# Fitting a nanobody to a Penicillium protein

How can a binder grip a surface that mixes charges, oily side chains and exposed backbone? Hydrophobic groups favor burial, while polar groups need partners to replace the water they lose. This site, on an aminoglycoside phosphotransferase domain-containing protein from Penicillium, poses that problem across loops, helices and a short strand. Every structure and binding verdict here comes from computation, not measurement.

Target sequence: MTKFSSIAENLPDESVREMNFLDSSFFKEPSKSLPTPAQVRALSTDIHANPQPQPVVFEECEVFVKFGPYVTVAEAQCLWMIKRTFGNEIPVPEIFGWRVDEENYVFLYMELIQGQTLQDGWNELDS

Starting nanobody: QVQLVESGGGLVQAGGSLRLSCAVSGRISDDDLVGWFRQAPGKEREFVATILLSSGNTLYADSVKGRFTISRDTAKNMVFLQMNSLKIEDTALYYCAVGPAGYGPGYLTESDYDYWGQGTQVTVSS

In silico complex, binder last:
């Protein structure tokens, strides 16, 4: 498909350290900024002590943050491509942007998906 | 059609400040981006900053983050680039450009912008 081929050939530039997808649902709203890497790390365990930290949720702005030494910008590029190519036909989170901090750790900022509570419901049924 | 006119360029000493203006005339959409690019002698034109007109949210090149601020005045159809802590390497011809948001991935690429100004020269001296 011509649109898919153009999108795949023009992926977001991975060398950018601070990416905002301005046409995303997050940045189409006025006065929006993503939580900083420092704000994310303050709500999680030290990356140096735990290199696979749990993602951080910012409920008030509805942002899910995946980060750590094994997280890559390539994952953001993939989410971006899937959403632009297939829209809502494939239920993947919308990517809002990324940050690379001074230690070169990657932080991916994406849509908070409401289906996470289903796991909690299964746990209760087991009891 | 859309026409863009840059102004505010000039000669400034390193560490100084300048404010560039981009007057946008013609029919533009709330979903349009207005961006700044620059071209130094002997180099390719490179992205500097862009702003989404509807939201006012911004994206900056790493090289200018923290020193440059893009802003808009939607009532006057003006976009500004406030350049602080200028360095010799900021010397370039600065262009403003307009294009639709969501056309391409980068907002950082010349091909994502349909209309361009003629540029305004910024020269930073030691």
């Amino acid at each position: 498909m011509t649109k898919f081929s153009s999108i795949a050939e023009n992926l977001p530039d991975e060398s950018v350290r601070e990416m905002n997808f301005l046409d995303s649902s997050f940045f189409k709203e006025p006065s929006k900024s993503l939580p900083t890497p420092a704000q994310v790390r303050a709500l999680s365990t030290d990356i140096h002590a735990n290199p696979q930290p749990q993602p951080v949720v910012f409920e008030e702005c509805e942002v899910f943050v995946k980060f750590g030494p094994y997280v890559t910008v390539a994952e953001a590029q993939c989410l971006w491509m899937i959403k632009r190519t297939f829209g809502n036909e494939i239920p993947v989170p919308e990517i809002f942007g990324w940050r690379v901090d001074e230690e070169n750790y990657v932080f991916l900022y994406m849509e908070l998906i409401q289906g996470q509570t289903l796991q909690d419901g299964w746990n209760e049924l087991d009891s | 059609q859309v026409q863009l006119v840059e102004s505010g360029g000039g000669l400034v000493q390193a560490g100084g400040s300048l404010r560039l203006s981009c007057a946008v005339s013609g029919r533009i959409s709330d979903d349009d981006l207005v961006g700044w690019f620059r071209q130094a002698p002997g180099k390719e034109r490179e992205f500097v900053a862009t702003i989404l007109l509807s939201s006012g949210n911004t994206l900056y090149a790493d090289s200018v983050k923290g020193r440059f601020t893009i802003s808009r005045d939607t009532a006057k159809n003006m976009v500004f680039l406030q350049m602080n802590s200028l360095k010799i390497e900021d010397t370039a011809l600065y262009y403003c450009a307009v294009g639709p948001a969501g056309y391409g991935p980068g907002y950082l690429t010349e091909s994502d912008y349909d209309y361009w100004g003629q540029g305004t020269q910024v020269t930073v001296s030691s």

Numbering runs sequentially along each chain, without an antibody scheme. The nanobody's CDR2 loop meets the target's M19, N20, L22, F27–E29 and K32, its framework meets R17 and E18, and its CDR3 reaches N10–P12, F21–D23, W80 and R84. This design is the first lead. Each variant is built from the current lead and compared with it.

## S55A and L108W

Does this pair bring stronger predicted binding?

Prediction: No, binding weakens sharply, and no reliable pose emerges. In CDR2, S55 hydrogen-bonds to the backbone of target F27; in CDR3, L108 only grazes target D13, V16 and M19. Alanine lacks serine's hydroxyl and tryptophan needs more room than leucine, so either could be responsible.

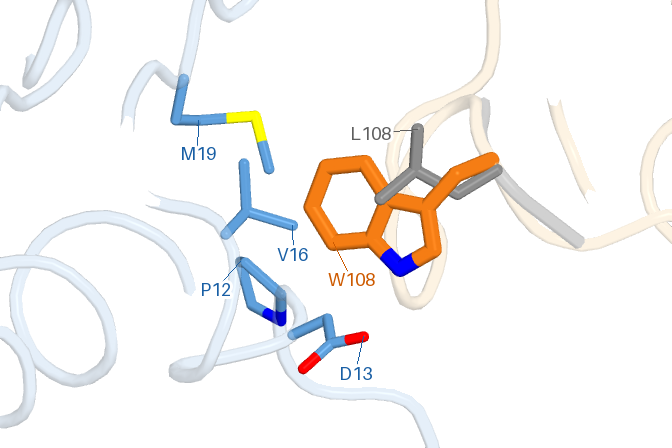
L108W overlaid on the lead's pose near target P12, D13, V16 and M19, with the old side chain gray, the new orange and the target blue. These views use one predicted model apiece and draw its polar contacts as dashes; only those that persist from model to model count as bonds in the text.

## D32Y, P105K and L108R

Is modelled binding worse or better with these substitutions?

Prediction: Much worse, with no dependable placement. D32 in CDR1 has no stable partner, but P105 in CDR3 rests against target N10, L11, P12 and W80. Lysine there and arginine at 108 may bring unwelcome charge to largely hydrophobic surroundings.

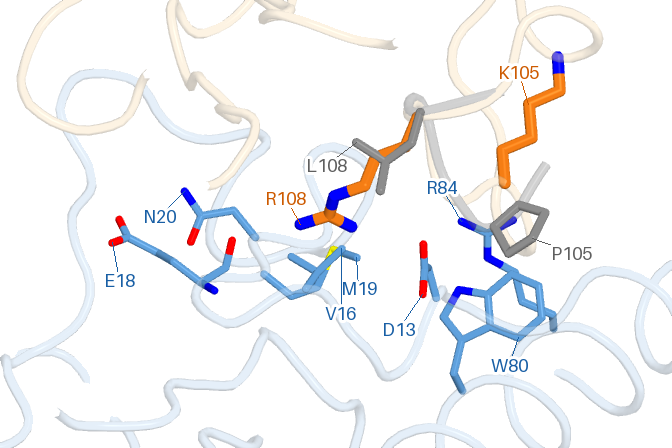
P105K and L108R overlaid on the lead's pose near target D13, V16, M19 and W80.

## A101L, Y103E and G106R

Would this CDR3 variant be a stronger or weaker predicted binder?

Prediction: Stronger, it seems. A101 only brushes target D23, whereas leucine lies against L22 and D23. Positions 103 and 106 previously lack steady partners; now E103 forms a salt bridge with target R84, and R106 hydrogen-bonds to target N10. The binder's G104 also gains a backbone bond to target D23, although its L33 and P105 lose some packing.

Added surface and complementary charge plausibly help, but no substitution can claim sole credit. All three carry forward in the new lead.

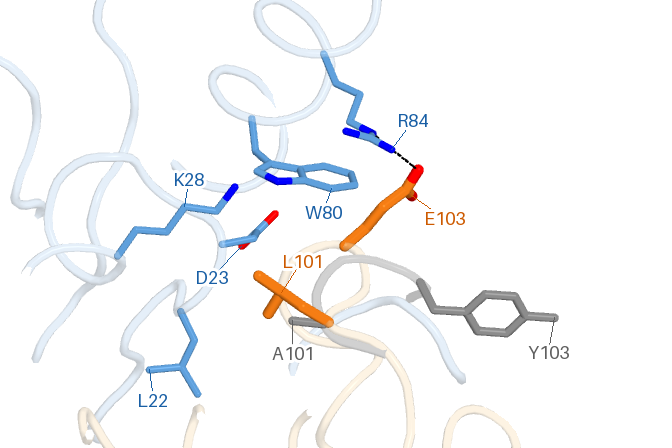
Y103E and A101L near target L22, D23 and R84, with the old binder overlaid on the new pose.

## N57G, L59D and Y107R

Could these substitutions boost predicted affinity?

Prediction: No, they likely reduce it greatly, and the pose becomes uncertain. In CDR2, N57 bonds to the backbone of target F27, E29 and K32, while L59 covers target M19 and N20. Y107 in CDR3 lies against target F21 and L22. Removing an amide and replacing both packing residues with charges probably undermines both loops.

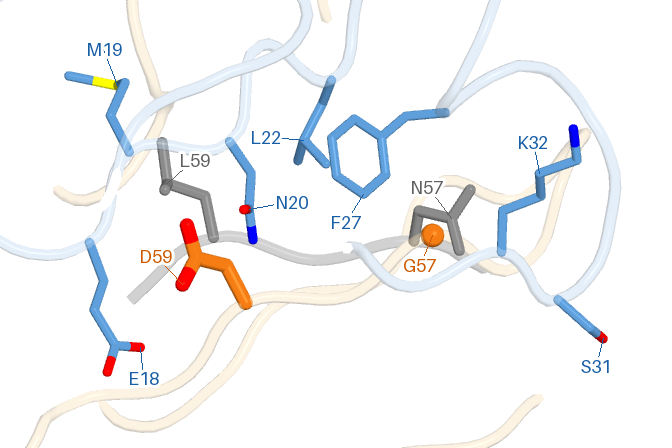
N57G and L59D near target M19, N20, F27 and K32.

## N57M

Does methionine here strengthen computed binding?

Prediction: No, binding falls steeply, leaving no trustworthy pose. This substitution isolates position 57. Asparagine's amide can both donate and accept hydrogen bonds, which suits the target backbone at F27, E29 and K32. Methionine offers no comparable group, the likely reason for the loss.

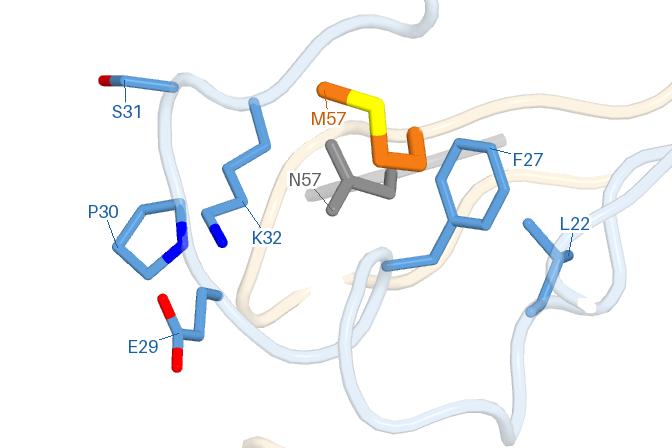
N57M near target F27, E29 and K32.

## P105M and Y107R

Is predicted binding worse or better with this pair?

Prediction: Worse. P105 sits against target P12 and F21, while methionine merely skims target W80. R107 keeps no steady contact, giving up tyrosine's packing and its bonds to the backbone of target N20 and L22. The binder's G104 also loses its bond to target D23. The original rings may fit this patch better than flexible chains.

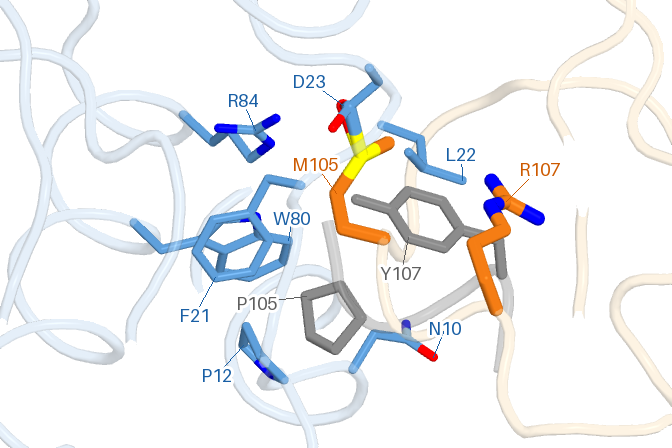
Y107R and P105M near target P12, F21, L22 and W80.

## S55Y, L101T and P105E

Would this variant be a stronger or weaker candidate in the model?

Prediction: Far weaker, it seems, and differently placed. Y55 leaves target F27 and K28 for a patch around S33, P35 and F58. T101 meets target A42 instead of L22 and D23, and E105 grazes target S44 and T45 instead of P12 and F21. Extra bulk at 55 or charge at 105 may disfavor the original site.

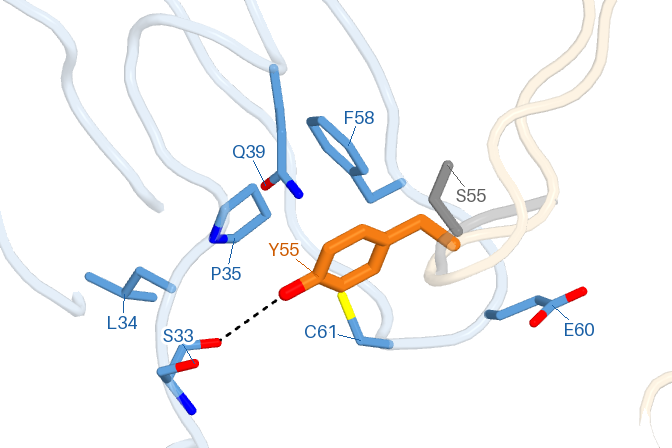
S55Y near target S33, P35, Q39 and F58, with the old binder overlaid on the new pose.

## L52I and P105R

Could this pair raise modelled affinity?

Prediction: No, it likely drops a long way, with no convincing pose. L52 in CDR2 leans on target K28, and isoleucine branches closer to the backbone, which may alter that fit. Arginine replaces a compact, loop-stiffening proline with a long charged chain beside target P12 and F21. Either could matter.

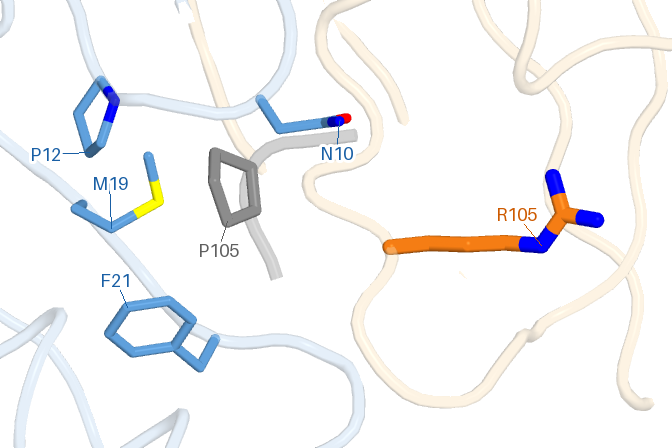
P105R overlaid on the lead's pose near target P12 and F21.

## L108S

Does serine here improve predicted binding?

Prediction: No, binding weakens. Leucine only brushes target M19, and serine only brushes target D13. Elsewhere, the binder's Y107 gains a bond to the backbone of target D23, but G104 loses its bond to that residue and D62 loses contact with target V16. Leucine may help position CDR3 despite its light contact.

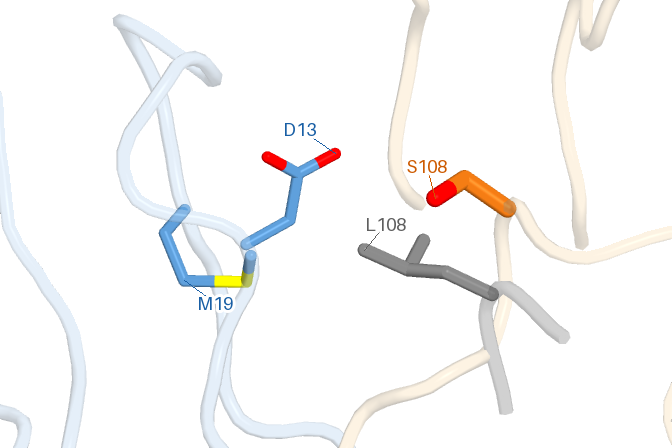
L108S near target D13 and M19.

## S55F, N57I and T58N

Is computed binding worse or better with these CDR2 substitutions?

Prediction: Much worse, and no pose is credible. S55 and N57 both bond to the backbone of target F27, which phenylalanine and isoleucine side chains cannot do. T58 bonds to target N20 through its own backbone, so asparagine's effect is less clear.

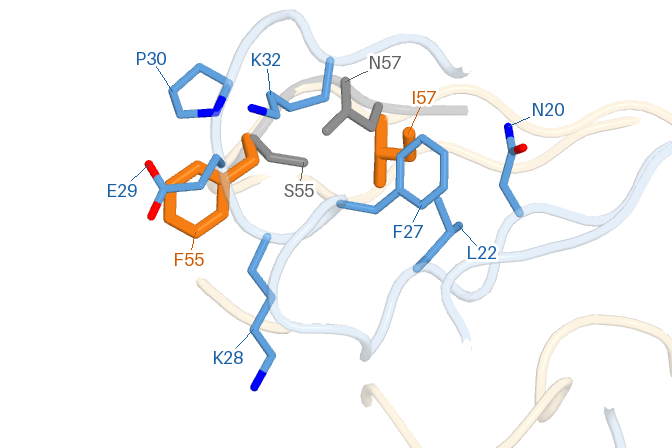
S55F and N57I overlaid on the lead's pose near target F27, K28, E29 and K32.

## L52Q and N57F

Would this pair make a stronger or weaker predicted binder?

Prediction: Far weaker, it seems, without a settled pose. Glutamine makes the contact with target K28 more polar, while phenylalanine removes the amide facing target F27, E29 and K32. Given N57M, the missing amide could be explanation enough.

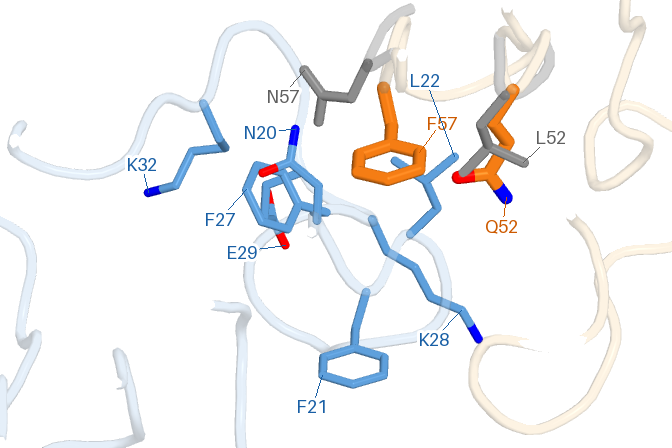
N57F and L52Q overlaid on the lead's pose near target F27, K28, E29 and K32.

## L52I, T58D and G104S

Could these substitutions increase expected affinity?

Prediction: No, they likely cut it severely, and placement is unreliable. L52 touches target K28, while T58 and G104 use their backbones to bond to target N20 and D23. Those backbone groups remain, but new side chains may distort the loops, particularly where glycine is replaced.

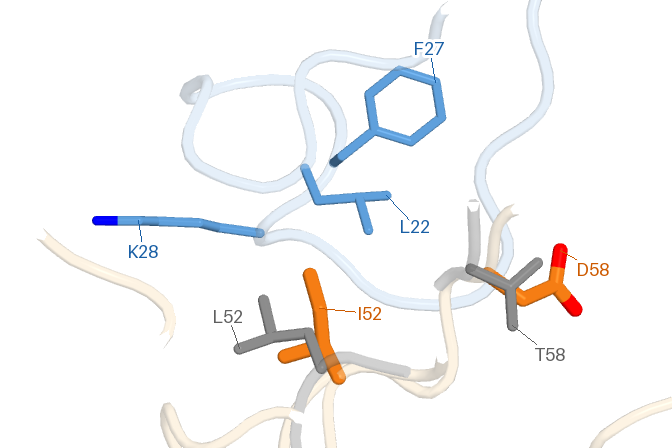
L52I and T58D near target L22, F27 and K28.

## T58A and P105D

Does this pair yield stronger modelled binding?

Prediction: No, binding weakens greatly. D105 keeps contact with target P12, trades F21 for M19 and bonds to the backbone of D13. A58 loses threonine's backbone bond to target N20, suggesting a shift in CDR2. The binder's N57 and L59 slip off target F27 and M19, respectively, and its D62 approaches the like-charged target E18. The new bonds apparently do not compensate.

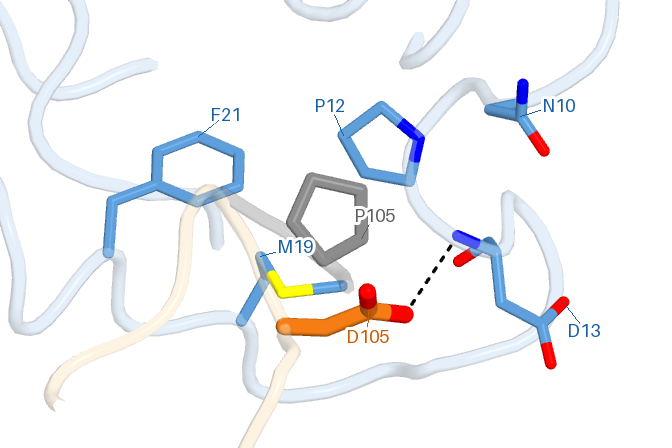
P105D near target P12, D13, M19 and F21.

## D112Y

Is predicted binding worse or better with tyrosine here?

Prediction: Better. Neither residue at this CDR3 position holds a steady target contact. However, the binder's P105, Y107 and L108 gain packing against target L11, M19 and P12, respectively, while its R106 loses the bond to target N10. The benefit is presumably indirect, perhaps through loop shape. D112Y joins the lead.

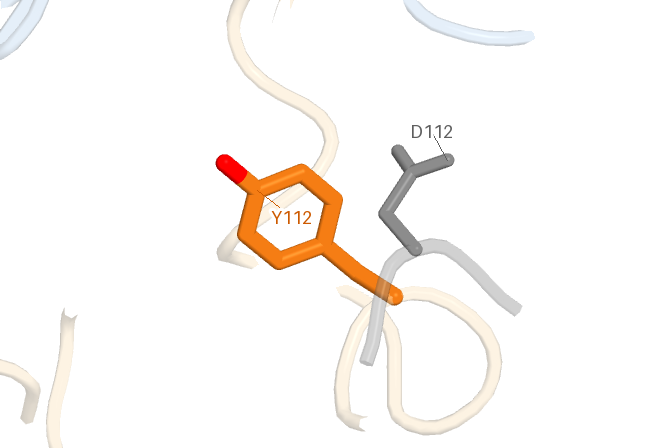
D112Y, with no target residue near enough to draw.

## G102R and T109L

Would this CDR3 variant be a stronger or weaker candidate in the model?

Prediction: Stronger, it seems. Position 102 just grazes target D23 before and after, and position 109 remains without a stable partner. The binder's Y107 gains packing on target D23, while L101 loses it on target L22. These contacts do not explain the improvement. Both substitutions carry forward.

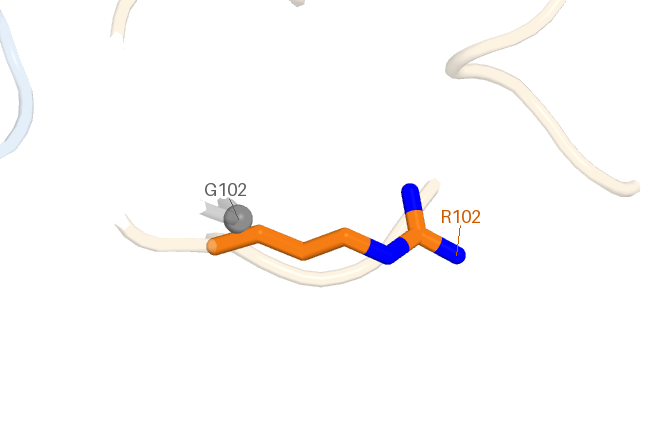
G102R, with no target residue near enough to draw.

## T50V and L59I

Could these CDR2 substitutions boost computed affinity?

Prediction: No, they likely reduce it substantially. Valine, like threonine, only skims target L22. I59 keeps contact with target N20 but trades M19 for F27. The binder's T58 loses its bond to target N20, and its D62 leaves target R17 and sits near the like-charged E18. Even conservative substitutions may displace a strip of polar contacts.

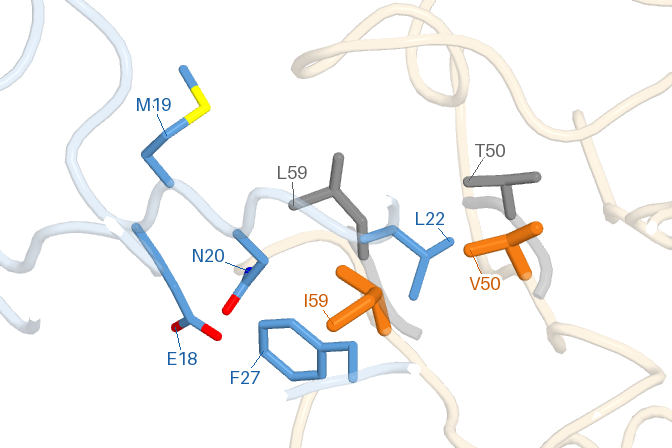
L59I and T50V near target M19, N20, L22 and F27.

## What this target favors

The best design carries A101L, G102R, Y103E, G106R, T109L and D112Y. It has a confidently modelled interface and is predicted to bind far better than the start.

Final sequence: QVQLVESGGGLVQAGGSLRLSCAVSGRISDDDLVGWFRQAPGKEREFVATILLSSGNTLYADSVKGRFTISRDTAKNMVFLQMNSLKIEDTALYYCAVGPLREGPRYLLESYYDYWGQGTQVTVSS

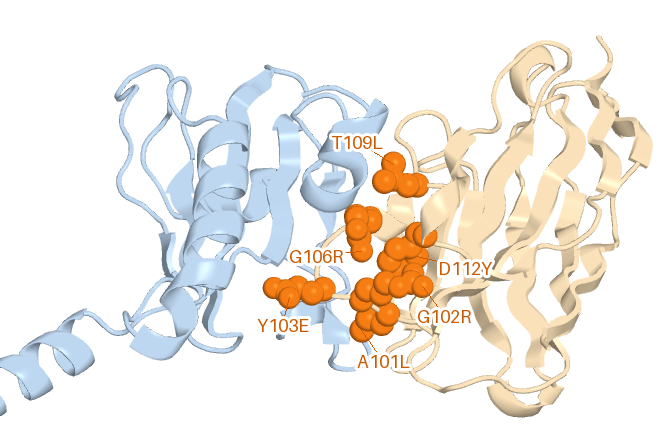
The final complex, with the target pale blue, the binder pale orange and substituted side chains as orange spheres.

In CDR2, the predictions favor small polar side chains facing the target backbone around F27: serine at 55 and, most clearly, asparagine at 57. They favor keeping L59 against target M19 and N20, with T58's backbone bonded to N20. In the framework, D62 meets target R17 and K65 pairs with target E18.

In CDR3, the favored arrangement places acidic E103 opposite target R84, with L101 and G104 beside target D23. Proline at 105 covers target L11, P12 and F21, tyrosine at 107 spans target M19, L22 and D23, and leucine at 108 meets target P12. Noncontacting positions can also help, as tyrosine at 112 suggests.

The predictions disfavor losing the amide at 57 or shrinking 108 to serine. Less directly, since these come only in combinations, they argue against bulk at 55, charges at 59, 105 or 107, and shifts that push the binder's D62 toward the target's E18.